Nanobody mutations against a bacterial PilT protein domain protein

Target, the PilT protein domain protein: MKSYVFDTNILLRYFLEDLEIHYAKAVEVVREIEDEKAIGRLSIVVVAETIWTFGSVYKLNRNIILEQLLQLIALKNMRIIETKKNILMEVLKKMIKNKFDFVDNYLSEIASKKEIFSFDKDFEKLFR

Starting nanobody (VHH), numbered sequentially along the chain, as is the target: EVQLVESGGGLVQAGGSLRLSCVASGITLGTGINAWYRQPPGNERDWVATILGTSTSYADSVKGRFTVSRDNAKNTLYLQMNSLEPEDTATYYCWDQRNDIWGQGTLVTVSS

The predicted pose of the binder on its target:
């Protein structure tokens, strides 16, 4: 079964629904994954870069891209390279409800409160 | 040929208003990401406002005074600038994210 690894530009073209040649190709690949004819592979660093670009470069509300990422990641044949899918989905859901960056939210899902070595006193808010 | 052309700049007294236009040709603005930036004399280019579909965002220094909008039928991005201050003096640029192109700029001068 064919496997695709997504880069940041592909995600941005797909989510922005901006027109024509590059969007059409991204839609075709996502369709193959939806139809279980291919596997999509997504790195957490690409997810983090996509979110950062949307908020810091484009100056837009990051929740827009977070919701679209959750829908894409939920596809059966979409796989996360570095971690379990449900961990990344919980990270993104937390980000919708708080103002902490991706790394902070990710660390809060992969480590216990006791394990965290941080000078940021606000970090404890991420543990409920 | 692909280009963005700004217009509507000029000299205005503090407290006044201006509407800037950015007409696209050779590309369609659509519902994508477009933005206004400004470059004050002797300074770096600063972000002013962004639009994506119906979502808008603004720099803190212009919130409540400036409004970005887009008319897809005219393929034009707008910046309505109200309650202008001398600190708003700059060359204003429009930007199209998809094609990564900039307009030539239009100069806005706000006098006291």
């Amino acid at each position: 079964m064919k496997s695709y690894v997504f880069d940041t530009n592909i995600l941005l073209r797909y989510f922005l629904e901006d027109l024509e040649i590059h969007y059409a190709k991204a839609v075709e690949v996502v369709r193959e994954i939806e139809d279980e004819k291919a596997i999509g592979r997504l790195s957490i660093v690409v997810v983090a870069e996509t979110i950062w670009t949307f908020g810091s470069v484009y100056k837009l509300n990051r929740n827009i891209i977070l919701e679209q990422l959750l829908q894409l990641i939920a596809l059966k044949n979409m796989r996360i390279i570095e971690t379990k899918k449900n961990i990344l989905m919980e990270v993104l859901k937390k980000m919708i409800k708080n103002k902490f960056d991706f790394v902070d939210n990710y660390l809060s899902e992969i480590a216990s409160k006791k394990e965290i070595f941080s000078f940021d006193k606000d970090f404890e808010k991420l543990f409920r | 040929e692909v280009q963005l052309v700004e217009s509507g700049g000029g000299l205005v007294q503090a407290g006044g208003s201006l509407r800037l236009s950015c007409v696209a040709s050779g590309i369609t603005l659509g519902t994508g990401i477009n933005a206004w930036y400004r470059q004050p004399p002797g300074n770096e280019r600063d972000w002013v406002a962004t639009i994506l579909g119906t979502s808008t965002s603004y720099a803190d220094s212009v919130k409540g005074r400036f409004t970005v909008s887009r008319d897809n039928a005219k393929n034009t991005l707008y910046l309505q600038m109200n309650s202008l201050e001398p600190e708003d003096t700059a060359t204003y640029y429009c930007w199209d994210q998809r094609n990564d192109i900039w307009g030539q700029g239009t100069l806005v001068t706000v006098s006291s």

All structures here are computed, and each change in binding is a structure prediction model's rating of that variant's interface, not a measurement.

1. The first candidate carries L52V and R98K, and predicted affinity decreases sharply. In the starting nanobody, L52 of CDR2 sits against the hydrophobic target residues L16, F54 and L60, while R98 of CDR3 rests on target D18 and L19. The model cannot place the candidate reliably. Valine may be too short for the hydrophobic patch, but lysine also gives up arginine's broad guanidinium group, and either could matter. The starting design remains the parent sequence, the best so far and the base for the next mutations.

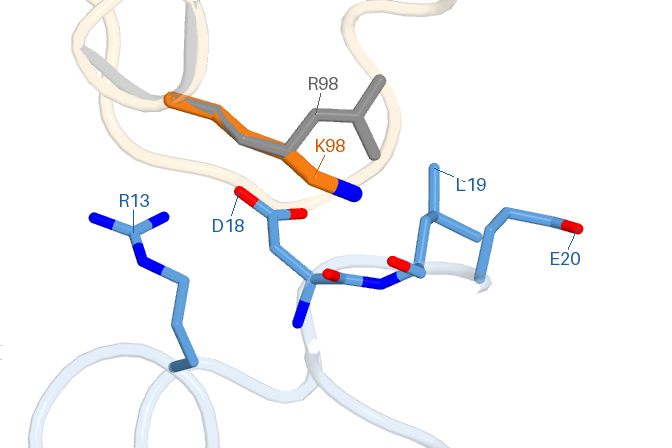
R98K overlaid on the parent pose near target R13, D18, L19 and E20, with the old side chain in gray, the new one in orange and target residues in blue. Dashes in these pictures mark polar contacts in a single prediction; a bond that most other predictions lack is treated as absent in the text.

2. Pairing L52I with W95V gives a large predicted loss. Isoleucine is as large as leucine but branches closer to the backbone, which may change its fit against target L16, F54 and L60. Valine at CDR3 position 95 removes the ring that lies on target Y58. No dependable binding mode emerges, and both mutations are dropped.

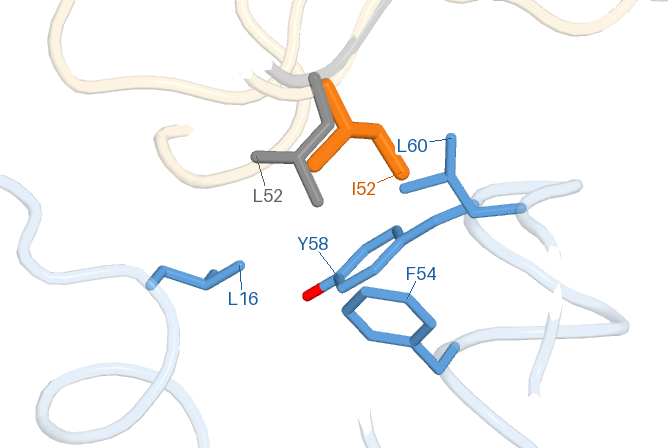
L52I overlaid on the parent pose, with target L16, F54, Y58 and L60.

3. With T50K and L52T, the candidate is far inferior by the score. Nanobody T50, in CDR2, hydrogen bonds to the backbone of target Y58 and touches L60. Lysine puts a long, positive side chain there, close to target K59, while threonine at 52 brings a hydroxyl to the hydrophobic patch. Either could explain why the model finds no settled complex, and neither is kept.

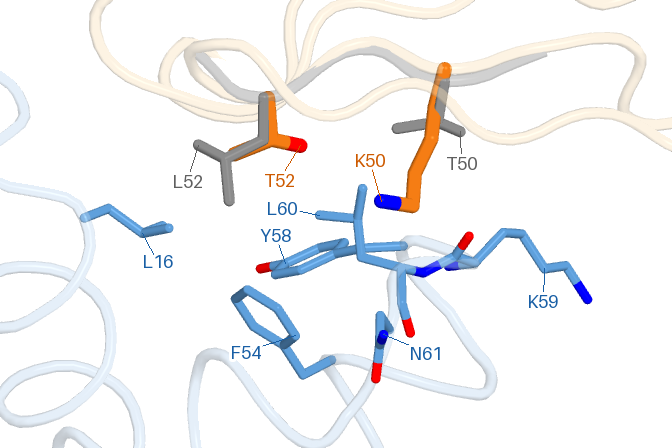
T50K and L52T overlaid on the parent pose, with target L16, F54 and Y58 through N61.

4. S55D, on its own in CDR2, yields a predicted gain. The serine only grazes target I64, a helix residue, whereas aspartate rests against it. The slightly larger side chain may fill this spot better, although contact with an isoleucine does not explain why a negative charge would suit it. D55 becomes part of the parent sequence.

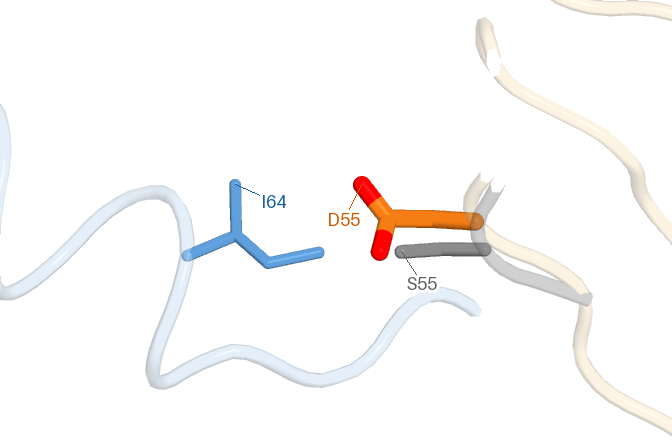
S55D beside target I64.

5. Predicted affinity decreases steeply when L52Y is combined with R98D. Tyrosine adds bulk and a polar tip where leucine meets target L16, F54 and L60. At nanobody position 98, aspartate replaces the arginine lying against target D18, which would bring like charges together. Both are plausible liabilities, but the candidate's position on the target is too uncertain to tell them apart. The parent sequence stays as it is.

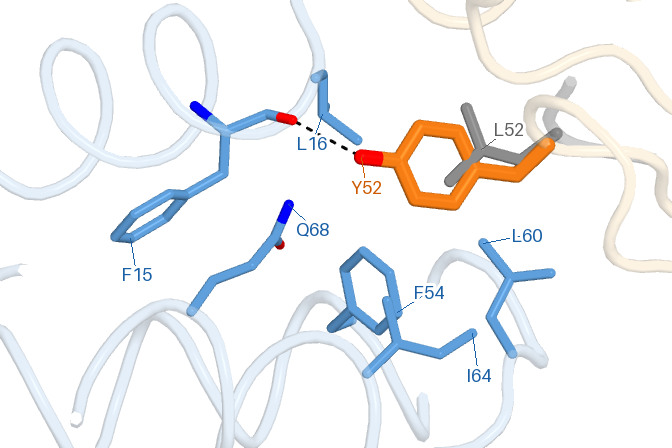
L52Y among target F15, L16, F54, L60, I64 and Q68.

6. D55S together with S57A produces a large predicted loss. The first mutation restores the starting serine and gives up the closer contact with target I64. The second removes the CDR2 hydroxyl that hydrogen bonds to the backbone of target K59. The starting design has a defined interface, and this candidate, which differs from it only by S57A, does not. That points to the backbone bond as an important anchor, and the parent keeps D55 and S57.

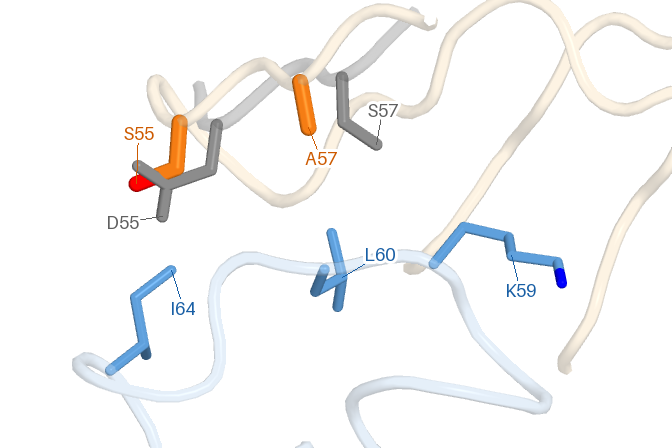
D55S and S57A near target K59, L60 and I64.

7. The single mutation L52F is inferior to the parent sequence by the score. Phenylalanine reaches the same target residues as leucine, L16, F54 and L60, and nanobody Q97 gains a hydrogen bond to target D18. However, nanobody T50 loses its bond to the Y58 backbone and its contact with L60. The larger ring seems to fit the patch at the cost of shifting its neighbors, so L52 stays for now.

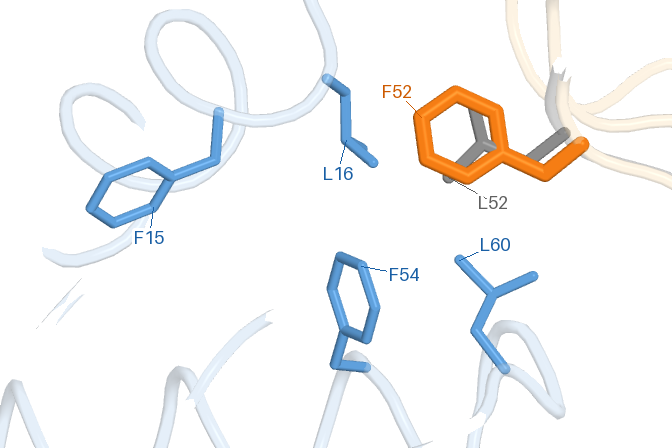
L52F with target F15, L16, F54 and L60.

8. Making Q97M and R98G in CDR3 brings a predicted loss. Q97 both lies against target Y58 and hydrogen bonds to it. Methionine keeps the contact and also touches D18, but cannot supply that bond. Glycine at 98 only brushes D18 and L19, where arginine rests firmly on D18. The lost polar bond, the lost side chain or a more flexible loop could each contribute, and the pair is discarded.

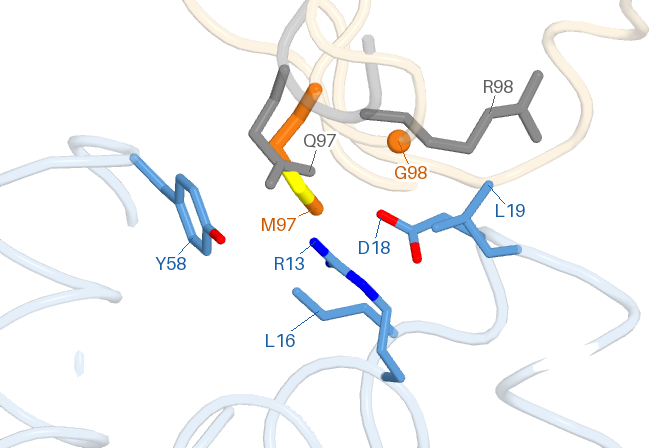
Q97M and R98G near target R13, L16, D18, L19 and Y58.

9. For T50W with D55Y, predicted affinity decreases greatly. Both put large aromatic rings into CDR2, one in place of the threonine bonded to the target's Y58 backbone and the other in place of the aspartate on I64. Crowding is a reasonable guess, though the model offers no trustworthy arrangement in which to check it. Neither mutation carries forward.

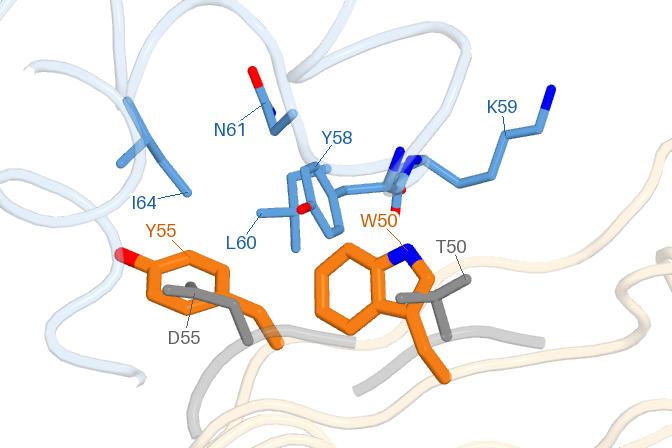
T50W and D55Y alongside target Y58 through N61 and I64.

10. S57D alone makes the candidate far inferior by the score. Serine's hydrogen bond to the target's K59 backbone is no longer seen, since the complex as a whole becomes uncertain. If that bond goes to the backbone carbonyl, the result makes chemical sense: serine can donate a hydrogen, while a charged aspartate cannot and would repel the oxygen. The nearby lysine evidently does not make an acid welcome here, and S57 is retained.

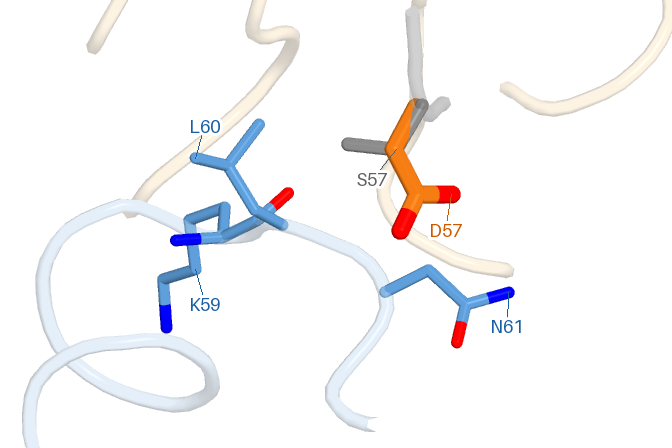
S57D next to target K59, L60 and N61.

11. A large predicted loss follows from T50I and R98L. Isoleucine keeps threonine's branched shape but lacks the hydroxyl that bonds to the target's Y58 backbone. Leucine removes the positive charge beside target D18. Both trade a polar group for hydrocarbon next to a polar partner, which may be why no convincing pose forms. The parent sequence is unchanged.

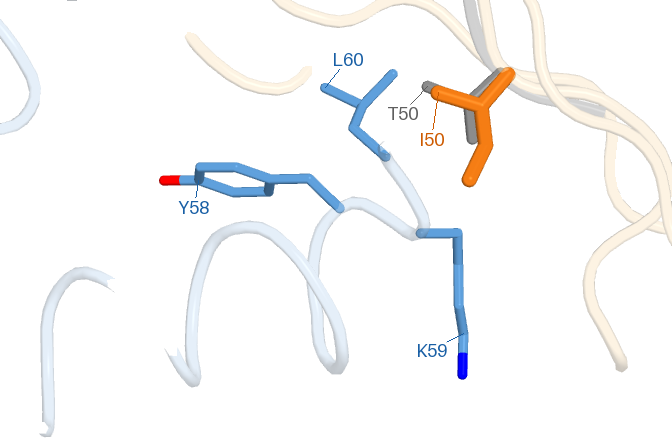
T50I overlaid on the parent pose, with target Y58, K59 and L60.

12. When G32I accompanies S57T, predicted affinity decreases sharply. G32, in CDR1, has no consistent contact with the target, but replacing a glycine can restrict the shape of its loop. Threonine at 57 keeps a hydroxyl that could bond to the target's K59 backbone, though its extra methyl may obstruct the approach. The model does not settle on a complex, so the cause stays open and both are set aside.

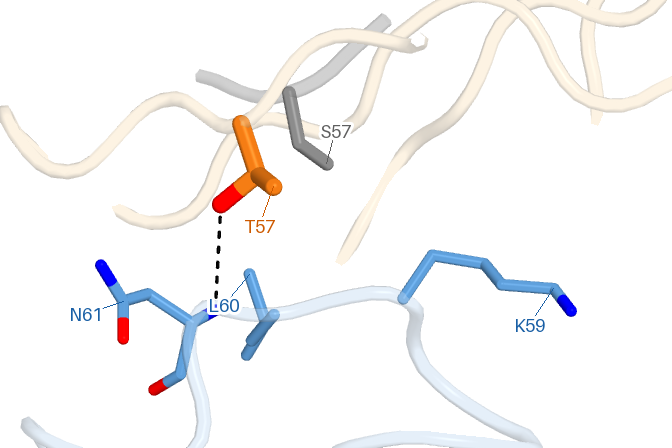
S57T near target K59, L60 and N61.

13. The candidate with I33P and R98G is far inferior by the score. I33, in CDR1, nestles against target L16, Y58 and L60, and proline would shrink that hydrophobic surface while constraining the backbone. Glycine again removes the arginine on target D18. Candidate 8 still has a defined interface with R98G and this one does not, which casts suspicion on the proline without isolating it. Neither is adopted.

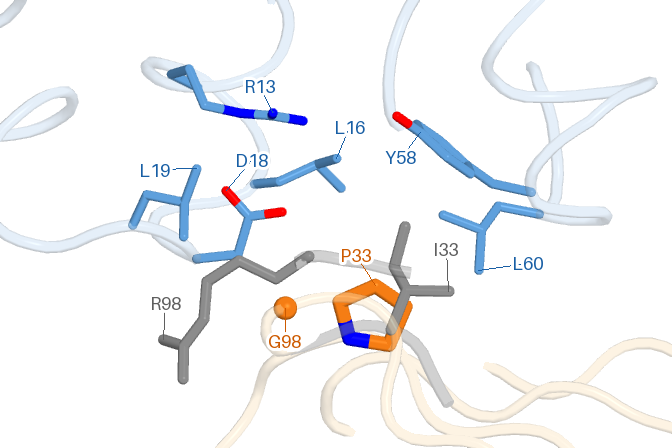
I33P and R98G with target R13, L16, D18, L19, Y58 and L60.

14. Combining L52F with S57N gives a predicted gain. F52 contacts target L16 and L60, though not F54 as leucine does. N57 preserves the hydrogen bond to the K59 backbone and also reaches target N61. Elsewhere, the backbone of nanobody T56 bonds to N61 and Q97 bonds to D18, while T50 loses its Y58 backbone bond and its L60 contact, and W95 leaves Y58.

Since L52F alone is a predicted loss in candidate 7, S57N makes the difference in this background. Its amide can donate a hydrogen bond and extends farther than serine, perhaps letting CDR2 settle along the target's K59 to N61 loop. Both mutations enter the parent sequence.

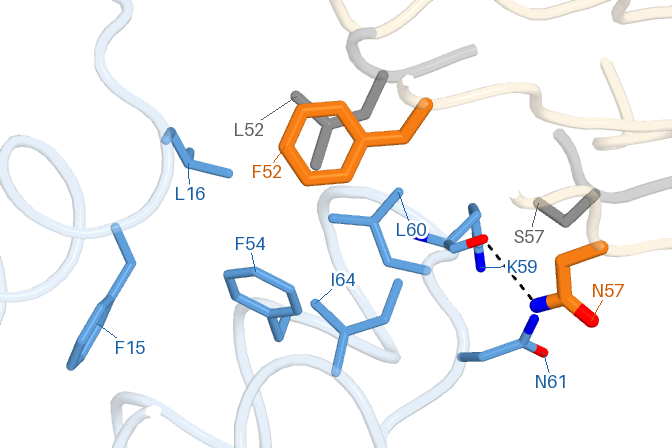
L52F and S57N with target F15, L16, F54, K59, L60, N61 and I64.

15. I33M with T50D results in a large predicted loss. Methionine is hydrophobic but longer and more flexible than the isoleucine fitted against target L16, Y58 and L60. In the current parent, T50 lies against target K59. Aspartate might pair with that lysine, but it could also be costly to bury. The model gives no reliable placement to decide between these possibilities, and I33 and T50 remain.

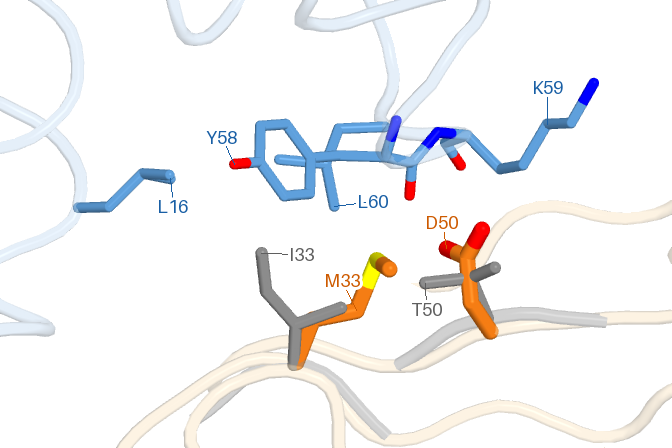
I33M and T50D overlaid on the parent pose, with target L16, Y58, K59 and L60.

16. With G53R and W95Y, predicted affinity increases. G53, in CDR2, makes no lasting contact, whereas arginine forms a salt bridge with target E17 and a hydrogen bond to the backbone of F15. Nanobody R98 also gains a bond to the E17 backbone. Neither the old tryptophan nor the new tyrosine at 95 engages the target consistently. The contacts suggest that R53 helps by bringing a long, positive side chain to an acidic loop, but the mutations are not tested separately. Both join the parent sequence.

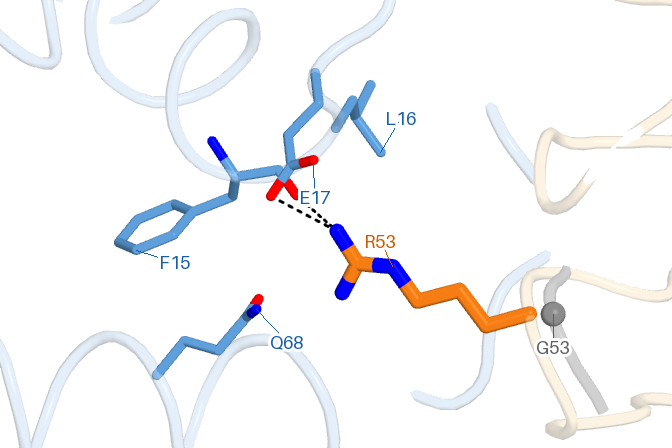
G53R with target F15, L16, E17 and Q68.

17. T50P plus D55K is far inferior by the score. Proline keeps the contact with target K59 and adds L60. Lysine still touches I64, but lacks the hydrogen bond and close contact that D55 makes with target N61 in the parent. The T56 backbone bond and the N57 contact with N61 disappear as well. F52 now reaches target F54 and R98 reaches D18, yet these do not compensate. Losing the hold on N61 is a likely cause, whichever mutation triggers it, and the parent sequence stands.

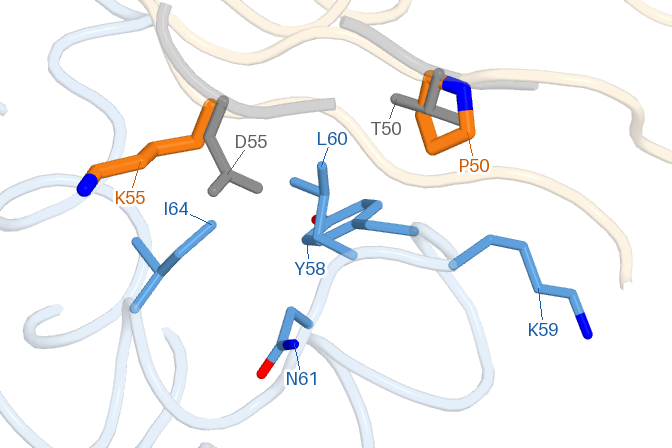
T50P and D55K near target Y58 through N61 and I64.

18. Introducing R53G and D55I leads to a large predicted loss. Glycine removes the side chain that engages target E17 and the F15 backbone. Isoleucine might suit the hydrophobic I64, but its side chain cannot hydrogen bond to N61. The candidate has no well-defined pose, although earlier parents manage one with G53, so the reversion alone is unlikely to be the whole explanation. R53 and D55 are kept.

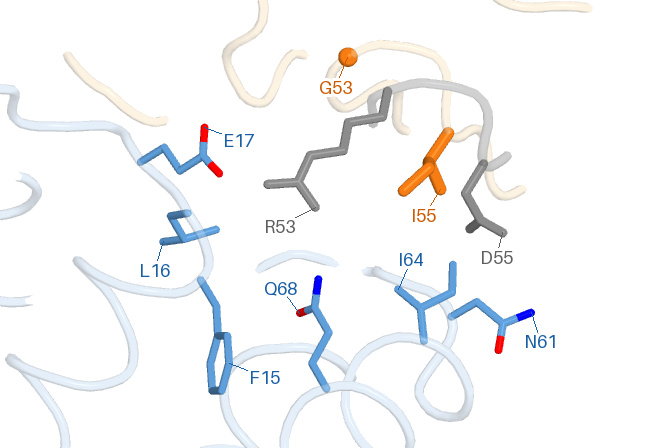
R53G and D55I with target F15, L16, E17, N61, I64 and Q68.

19. Predicted affinity decreases substantially with T31H and F52L. CDR1 position 31 makes no steady target contact as either residue, and leucine at 52 touches L16 and L60 just as phenylalanine does. The differences lie elsewhere: nanobody D55 and the T56 backbone both let go of target N61, while T50 and N57 gain contact with L60 and R98 bonds to the D18 backbone. F52 may help position CDR2 against N61 once N57 is present, though an indirect effect of H31 cannot be excluded. Neither mutation is retained.

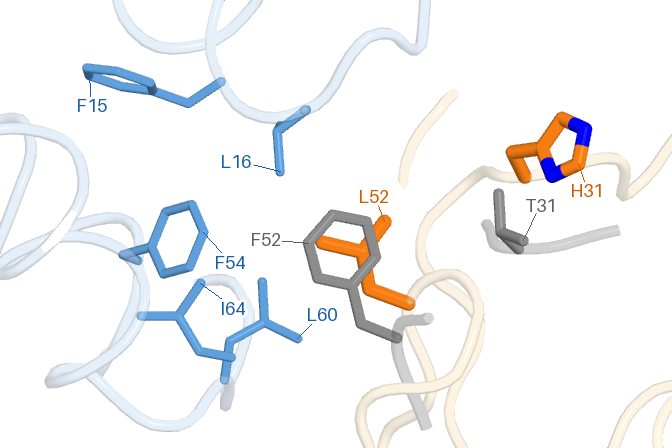
T31H and F52L, with target F15, L16, F54, L60 and I64 drawn.

The best design overall is candidate 16, which carries L52F, G53R, S55D, S57N and W95Y. It is far superior to the starting nanobody by the score, and its interface is predicted with confidence.

Final sequence: EVQLVESGGGLVQAGGSLRLSCVASGITLGTGINAWYRQPPGNERDWVATIFRTDTNYADSVKGRFTVSRDNAKNTLYLQMNSLEPEDTATYYCYDQRNDIWGQGTLVTVSS

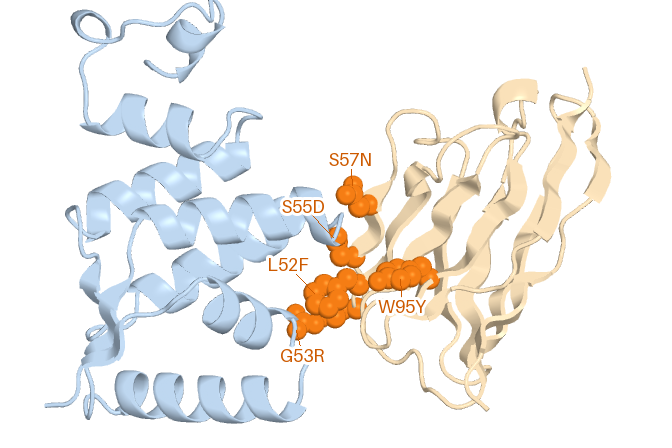
The whole final complex, with the target in pale blue, the nanobody in pale orange and the side chains that differ from the start as orange spheres.

The predictions favor a binder that covers the target's hydrophobic patch and makes polar bonds to the loops on either side. Nanobody I33 covers target L16, Y58 and L60, and F52 joins it on L16 and L60. Phenylalanine is favored at 52 only in company with N57. Along the target's K59 to N61 loop, framework W47 and the small T50 lie against K59. Position 57 appears to need a compact, neutral hydrogen bond donor for the K59 backbone, and D55 offers an acceptor to N61 while resting on I64. The T56 backbone completes the hold on N61, which is lost in candidates 17 and 19, both large predicted losses.

At the acidic loop, the predictions favor long side chains that donate hydrogen bonds: R53 for target E17 and the F15 backbone, R98 for the E17 backbone, and Q97 for D18 while it lies against Y58. The clearest things to avoid are alanine and aspartate at 57. Every candidate that replaces I33, T50, D55 or R98, or puts a shorter, beta-branched or hydroxyl-bearing residue at 52, also shows a predicted loss. Those mutations all come in pairs, so they are grounds for caution at each position and leave open which member of a pair is responsible.